# Minibinder variants against an NADPH-dependent FMN reductase-like protein

The target is an NADPH-dependent FMN reductase-like domain-containing protein from Actinomycetes.

Target sequence: MPPLTIVAISGSLRRTSHNTGLLRALQALTPPGVTLDLYDGLRALPPFDQDHEREHVPAPVADLRRRVRAADGIVIATPEYNSAIPGVLMNALDWLSRPVEDSSLRGRPVAILGASPSQFGTARAQVVLRQVLHRIQAPVVAQPEIMLFRSHERFDSAGTLGHDEVTEGLLRELLAGLTRLIRATPRAAAAAPA

Starting binder sequence: MSKPFRENREEAIKIAKALTEYAKKNGMSPQQGLTWFLENFPMKMPEKLLTVAATEYLKAVRQ

Backbone model:
């Protein structure tokens, strides 16, 4: 089977972020033929500016768009700030969805998950993220919906997820779901004009 | 498997079934049921149990 490349985006800038650690755990569970590449450039993205969506595109934006366009699928691990996704993640999605006629995300399969120290474990942030991705017309893996609650009890001080067969099973299920969605989503159909 | 892990998984599935029935009986959306659950029970549950119960609930209630 052809190899697949998945770009992984953590919505947190911190190196020891539990959401970055969640993506590293996912990376360690990739099956043969699947590569999960962690993107670490969110901090470098300037605020979205529609004047620069086509011309004078900032170099970090051009790089992010290139990586996403080359990828077969995307995985996003989001924290929850103010019951929503972080501003830096929304900013990346703004750049990736514009210009509308040449979106890097339209038709591109996405899986989502999240970890948070709160009692909501990113449940509300994930609702917001699904709504945004729906508007962008990026197909999203429906199941499983993975929320790690009280994440400070799950990750060590380096941001490494403790081993847990049930959680790892859910992570493998999410990867398998994304792989199936990628194989079911022809790129030509994904590029169709709105 | 350690006893807390096995008990948490079996208990999580029972909780998810009960929450699914409760949400259906009360005309709750999937998210309304989840929010109600998280507001009422999170402090008493181990974090792994909560993750599994939420996941299983959402699988069941969205079918």
């Amino acid at each position: 089977m052809p190899p697949l490349t998945i770009v992984a985006i953590s919505g947190s800038l911190r190196r020891t972020s539990h959401n970055t650690g969640l993506l590293r755990a996912l990376q360690a569970l990739t099956p043969p033929g699947v590569t999960l590449d962690l993107y670490d450039g969110l901090r470098a993205l300037p605020p979205f500016d529609q004047d620069h969506e086509r011309e004078h595109v900032p170099a970090p934006v051009a790089d992010l768009r290139r990586r996403v366009r080359a990828a077969d699928g995307i995985v996003i691990a989001t924290p929850e700030y103010n019951s929503a996704i972080p501003g830096v993640l929304m900013n990346a999605l703004d750049w990736l969805s514009r210009p509308v006629e040449d979106s890097s995300l339209r038709g591109r399969p996405v899986a989502i998950l999240g970890a948070s120290p709160s009692q909501f474990g990113t449940a509300r942030a994930q609702v917001v993220l699904r709504q945004v991705l729906h508007r962008i017309q990026a197909p999203v893996v429906a199941q499983p919906e993975i929320m790690l609650f009280r994440s400070h009890e799950r990750f060590d001080s380096a941001g490494t997820l403790g081993h847990d067969e049930v959680t790892e099973g859910l992570l493998r299920e999410l990867l398998a779901g994304l792989t199936r969605l990628i194989r079911a989503t022809p790129r030509a159909a994904a590029a169709a004009p709105a | 498997m350690s006893k807390p892990f096995r008990e948490n998984r079996e208990e999580a599935i029972k909780i998810a079934k009960a929450l699914t029935e409760y949400a259906k009986k009360n005309g709750m959306s999937p998210q309304q049921g989840l929010t109600w659950f998280l507001e009422n029970f999170p402090m008493k549950m181990p974090e792994k149990l909560l993750t599994v119960a939420a996941t299983e609930y959402l699988k069941a209630v969205r079918q």

All structures and binding outcomes are computed predictions, untested by experiment.

## The center of the interface

The predicted binding call for T55V is a large loss against the starting design. Thr55, on binder helix 3, rests against target Pro144 and hydrogen-bonds to the backbone of target Glu145. Valine has nearly the same shape but no hydroxyl, which suggests that the hydrogen bond is what matters. The variant cannot be placed reliably on the target, and the starting sequence remains the working design.

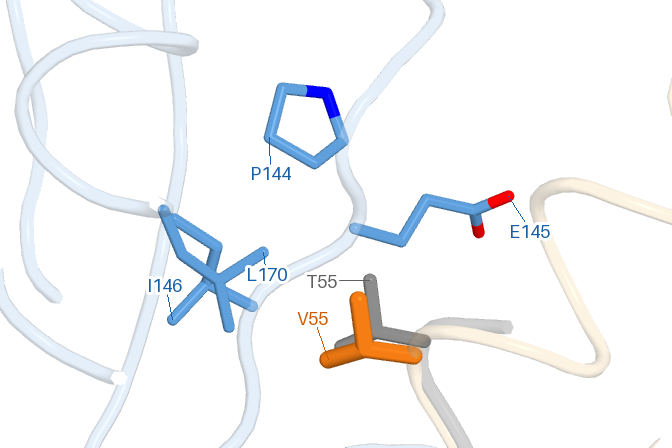
T55V is overlaid on the earlier design's pose near target Pro144, Glu145, Ile146 and Leu170, with the old side chain gray, the new one orange and target residues blue. Throughout, dashed lines are the polar contacts of just the one model drawn; the text follows the consensus of the predictions, so the two can differ.

In this model, L34A appears to leave the binder far worse at binding the target. Leu34, on binder helix 2, lies against target Met147, a pairing of two nonpolar side chains. Alanine is probably too short to cover the methionine, although the design's binding mode is too uncertain to show this directly. Leucine stays.

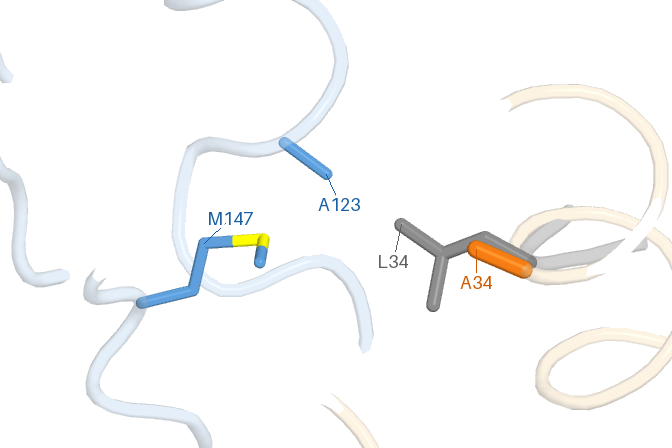
L34A is shown with target Ala123 and Met147.

The next design, L38N, is predicted to reduce binding sharply. Binder Leu38, one turn along helix 2, sits against the rings of target Phe120 and Phe149. With asparagine, no dependable bound arrangement emerges. A polar amide is likely a poor partner for this aromatic patch, where it would give up water with little in return, and the mutation is dropped.

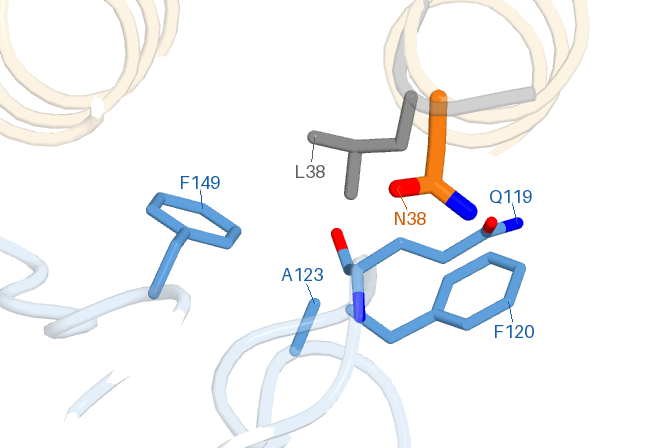
L38N is overlaid on the earlier design's pose beside target Gln119, Phe120, Ala123 and Phe149.

## Helix 1 and the ends of helix 3

E47P seems to enhance predicted affinity greatly. At the start of binder helix 3, Glu47 touches target Arg154 but also holds its negative charge close to target Glu153. Pro47 fits against target Arg150, Glu153 and Arg154, and binder Phe5 gains a contact with target Glu165. Relief of charge repulsion is a plausible cause, and proline is also well tolerated in the first turn of a helix. E47P enters the working design.

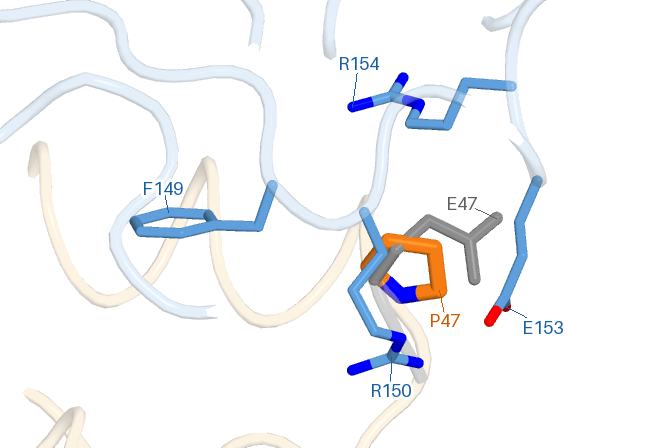
E47P is shown among target Phe149, Arg150, Glu153 and Arg154.

For F5K, computed binding is essentially unchanged relative to the working design. Phe5, on binder helix 1, contacts target Glu165 and Val166. Lysine gives up the valine and forms a salt bridge with the glutamate, while the backbone of binder Leu38 gains a hydrogen bond to target Gln119. The polar gains may simply offset the lost nonpolar contact. Phe5 is retained.

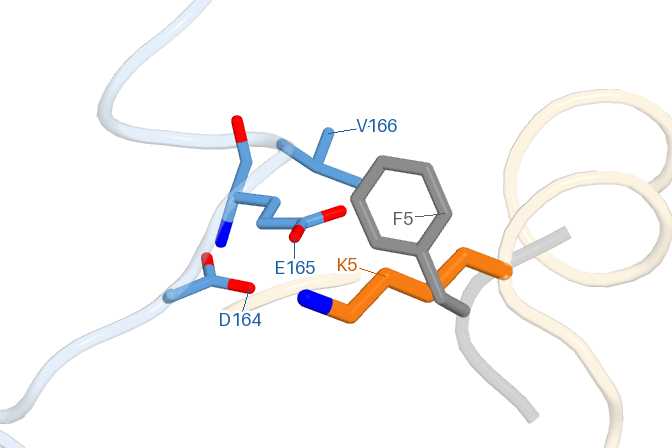
F5K appears beside target Asp164, Glu165 and Val166.

R62Y is predicted to be unfavorable for binding. Arg62, at the far end of binder helix 3, lies along target Glu145 and forms a salt bridge with it. Tyrosine only grazes target Gln143 and Glu145, and binder Phe5 loses its contact with target Glu165. A neutral ring apparently cannot replace a long, positive side chain beside Glu145, so arginine stays.

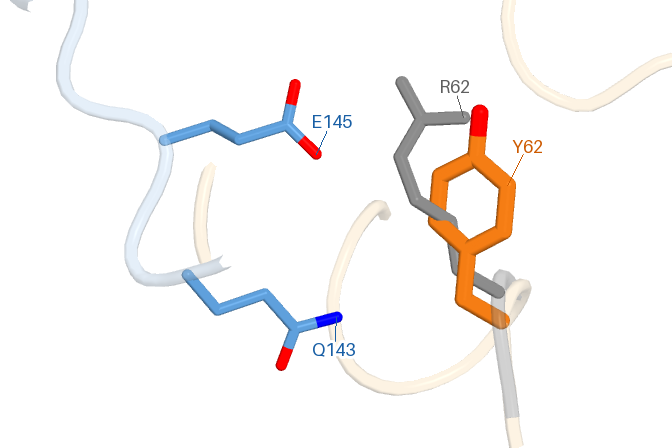
R62Y is shown with target Gln143 and Glu145.

## Helix 2 and the binder's loops

The predicted binding call for P42T is no change. Pro42, in the binder loop between helices 2 and 3, touches target Gln119 and hydrogen-bonds through its backbone to target Arg150. Threonine keeps both interactions, adding a hydrogen bond to the Gln119 backbone and packing against Arg150. A salt bridge also appears between binder Arg9 and target Glu173. The contacts do not explain why these additions bring no benefit, and the mutation is not kept.

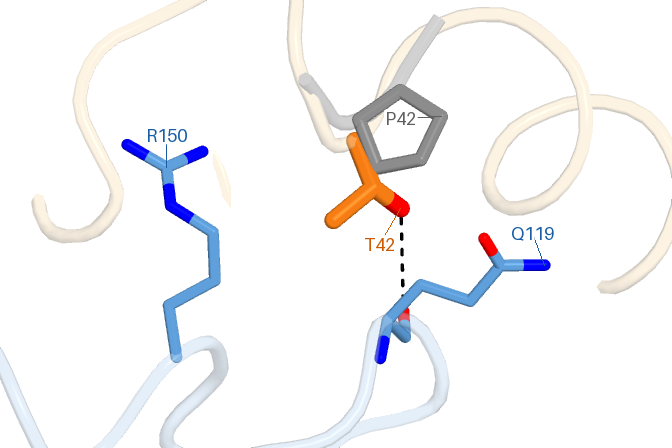
P42T is drawn next to target Gln119 and Arg150.

In this model, T35E appears to make the binder better at binding the target. Thr35, on binder helix 2, only brushes target Phe120. The longer glutamate reaches both Phe120 and target Arg124, and forms a salt bridge with the arginine. Added reach and complementary charge probably put an underused position to work. T35E joins E47P in the working design.

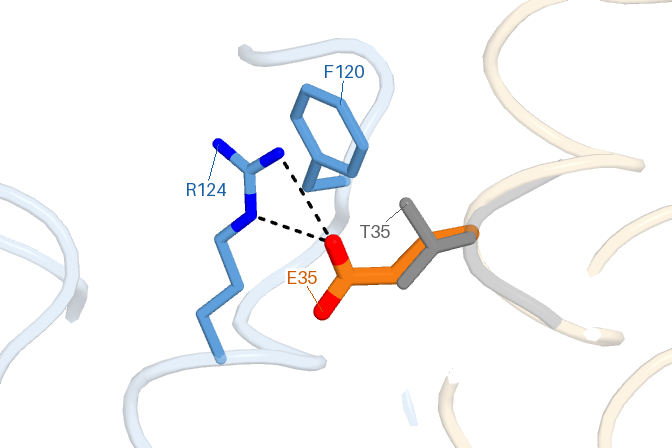
T35E is shown with target Phe120 and Arg124.

The P4K design has no appreciable effect on predicted binding. Position 4 lies in the loop at the binder's N terminus, where neither proline nor lysine makes a lasting contact with the target. The new charge presumably has no partner within reach, and Pro4 remains.

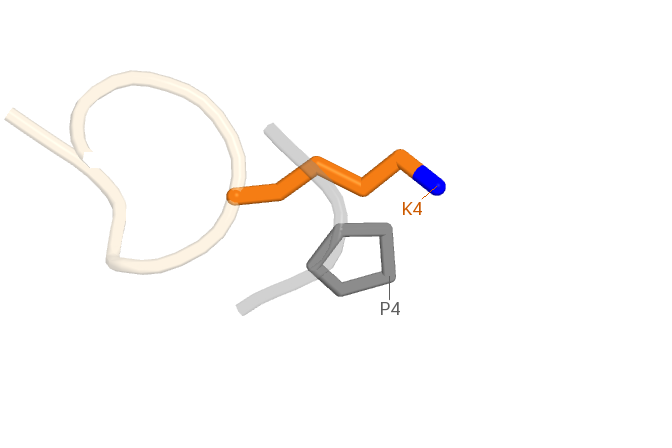
P4K is shown with no target residue close enough to be drawn.

P46E seems to leave modelled affinity intact. Binder Pro46, just ahead of helix 3, makes only glancing contact with target Arg150, and the same is true of glutamate. No salt bridge forms, so placing an opposite charge nearby appears insufficient in itself. The mutation is set aside.

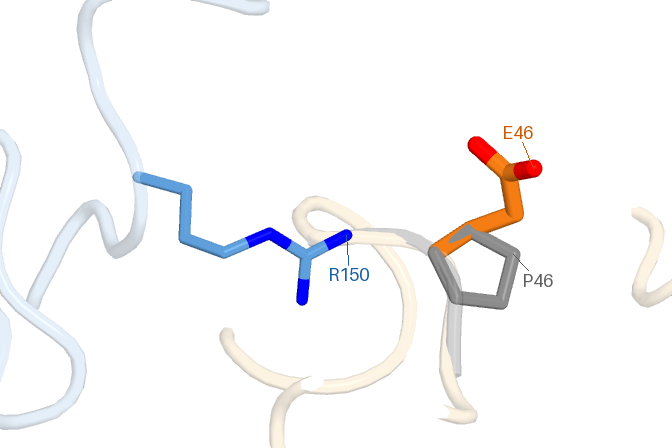
P46E appears near target Arg150.

## The lysines of helix 3

With K48S, predicted binding stays level with the working design. Binder Lys48 lies against target Asp164, whereas the shorter serine only skims target Arg154, Asp164 and Thr167. Binder Glu35 and Glu39 also lose their salt bridges to target Arg124. Since this carries no evident cost, the benefit of T35E may not rest on its salt bridge alone. Lys48 is kept.

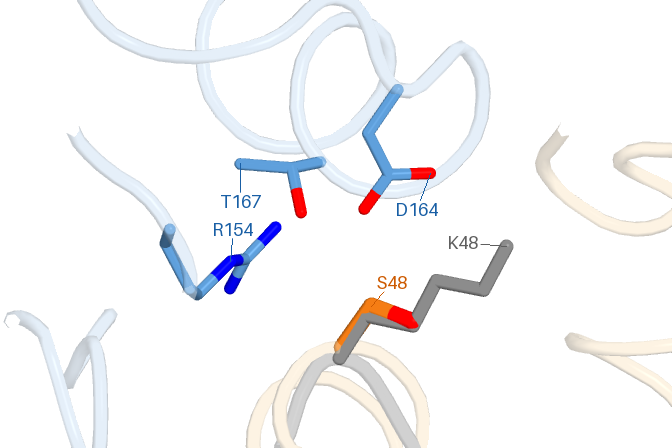
K48S is shown with target Arg154, Asp164 and Thr167.

K59T is expected to be neutral for binding. Binder Lys59 contacts target Gln143 and Pro144 and forms a salt bridge with target Glu173. Threonine retains only the Gln143 contact, and binder Phe5 no longer rests on target Glu165 and Val166. These interactions seem more dispensable than those of binder Arg62, a turn away. The working design keeps Lys59.

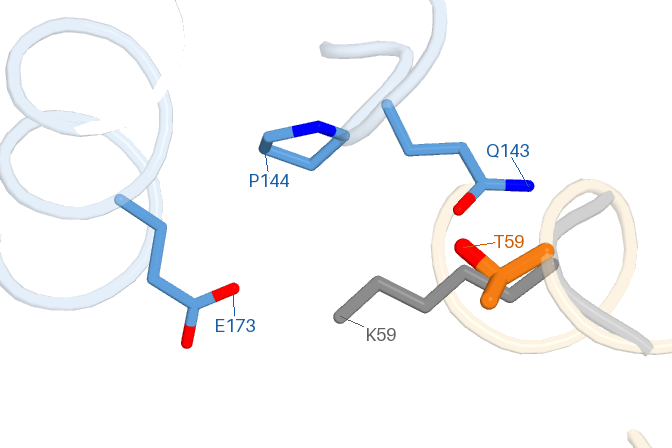
K59T is drawn beside target Gln143, Pro144 and Glu173.

## Around target Gln119, and a site away from the interface

The predicted binding call for P42G is a gain. Glycine preserves the hydrogen bond from the binder's backbone to target Arg150. The backbones of binder Leu38 and Glu39 now hydrogen-bond to target Gln119, and binder Pro47 regains contact with target Glu153. Threonine brings no gain at this position, so removing proline is not explanation enough. Glycine's small size and wider range of backbone angles may let the end of helix 2 settle against the target. P42G is carried forward.

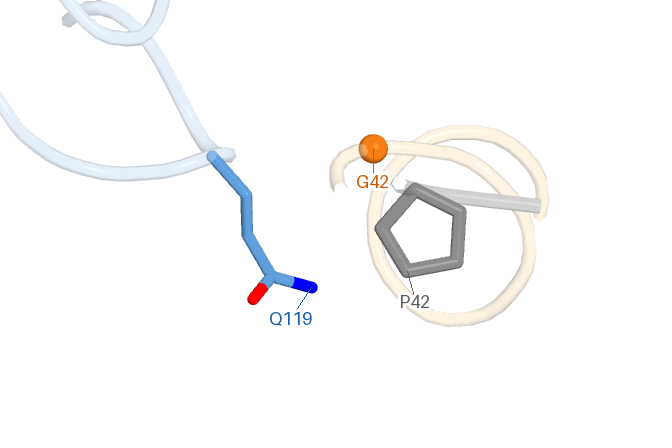
P42G is shown next to target Gln119.

In this model, A18L appears to leave the binder no better or worse at binding the target. Neither alanine nor leucine at this position on binder helix 1 engages the target consistently, so the extra nonpolar bulk likely adds nothing to the interface. Ala18 stays.

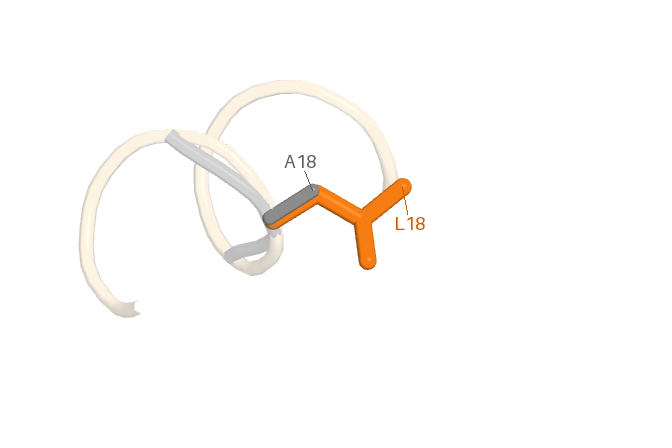
A18L is shown alone, as no target residue lies near enough to be drawn.

For the E39S design, the prediction is little or no change in binding. Binder Glu39, on helix 2, touches target Phe120 and makes a backbone hydrogen bond to target Gln119. Serine has only marginal contact with either, which suggests that the glutamate contributes little and that this hydrogen bond is not the sole source of the P42G gain. The mutation is not adopted.

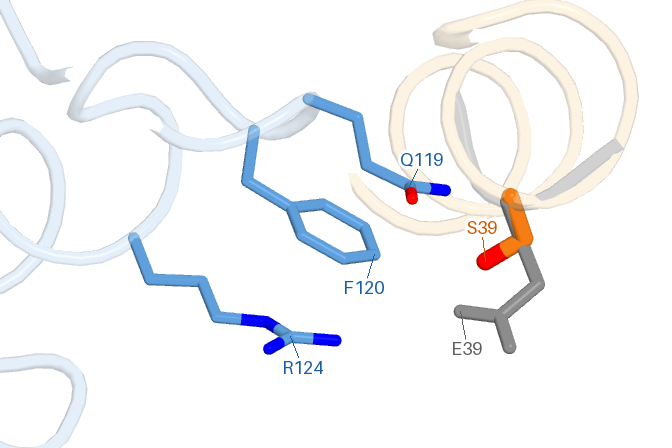
E39S appears with target Gln119, Phe120 and Arg124.

M43R seems to leave predicted affinity where it is. Met43, in the binder loop after helix 2, lies against target Gln119 and Arg150. Arginine keeps the Gln119 contact and adds a hydrogen bond to it, but loses Arg150, perhaps because the two positive charges avoid each other. The exchange appears even, and Met43 is retained.

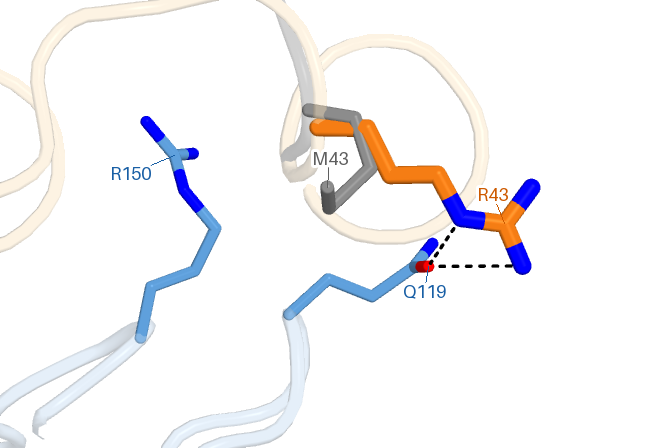
M43R is shown with target Gln119 and Arg150.

## What the target wants from a binder

The best design overall is T35E/P42G/E47P. It is predicted to bind far better than the starting design, and its interface is modelled with confidence.

Final binder sequence: MSKPFRENREEAIKIAKALTEYAKKNGMSPQQGLEWFLENFGMKMPPKLLTVAATEYLKAVRQ

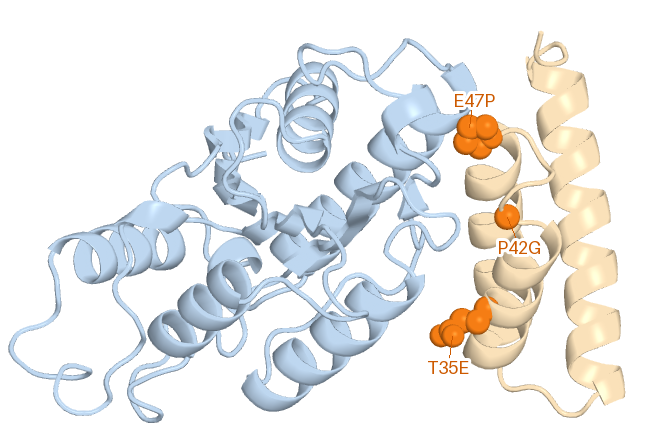
The whole final complex is shown with the target pale blue, the binder pale orange and the side chains that differ from the start as orange spheres.

The predictions favor a nonpolar center supported by hydrogen bonds to the target's backbone. Binder positions 34 and 38 call for sizeable hydrophobic side chains such as leucine, the first against target Met147 and the second against target Phe120 and Phe149. Binder position 55 favors threonine, whose hydroxyl can reach the backbone of target Glu145. Binder Leu50, Thr51 and Ala54 also gather around target Phe149, though no design tests their contribution.

Around that center, the predictions favor residues suited to the local charge and shape. On the binder, these are arginine at 62 facing target Glu145, glutamate at 35 facing target Arg124, an uncharged proline at 47 beside target Glu153, and glycine at 42 in the loop along target Arg150. The substitutions tried at binder positions 4, 5, 18, 39, 43, 46, 48 and 59 make little predicted difference, even when a salt bridge is made or broken.

The predictions argue against shrinking binder Leu34, making Leu38 polar, removing the Thr55 hydroxyl, trading Arg62 for a neutral ring, or placing a negative charge at position 47 beside target Glu153.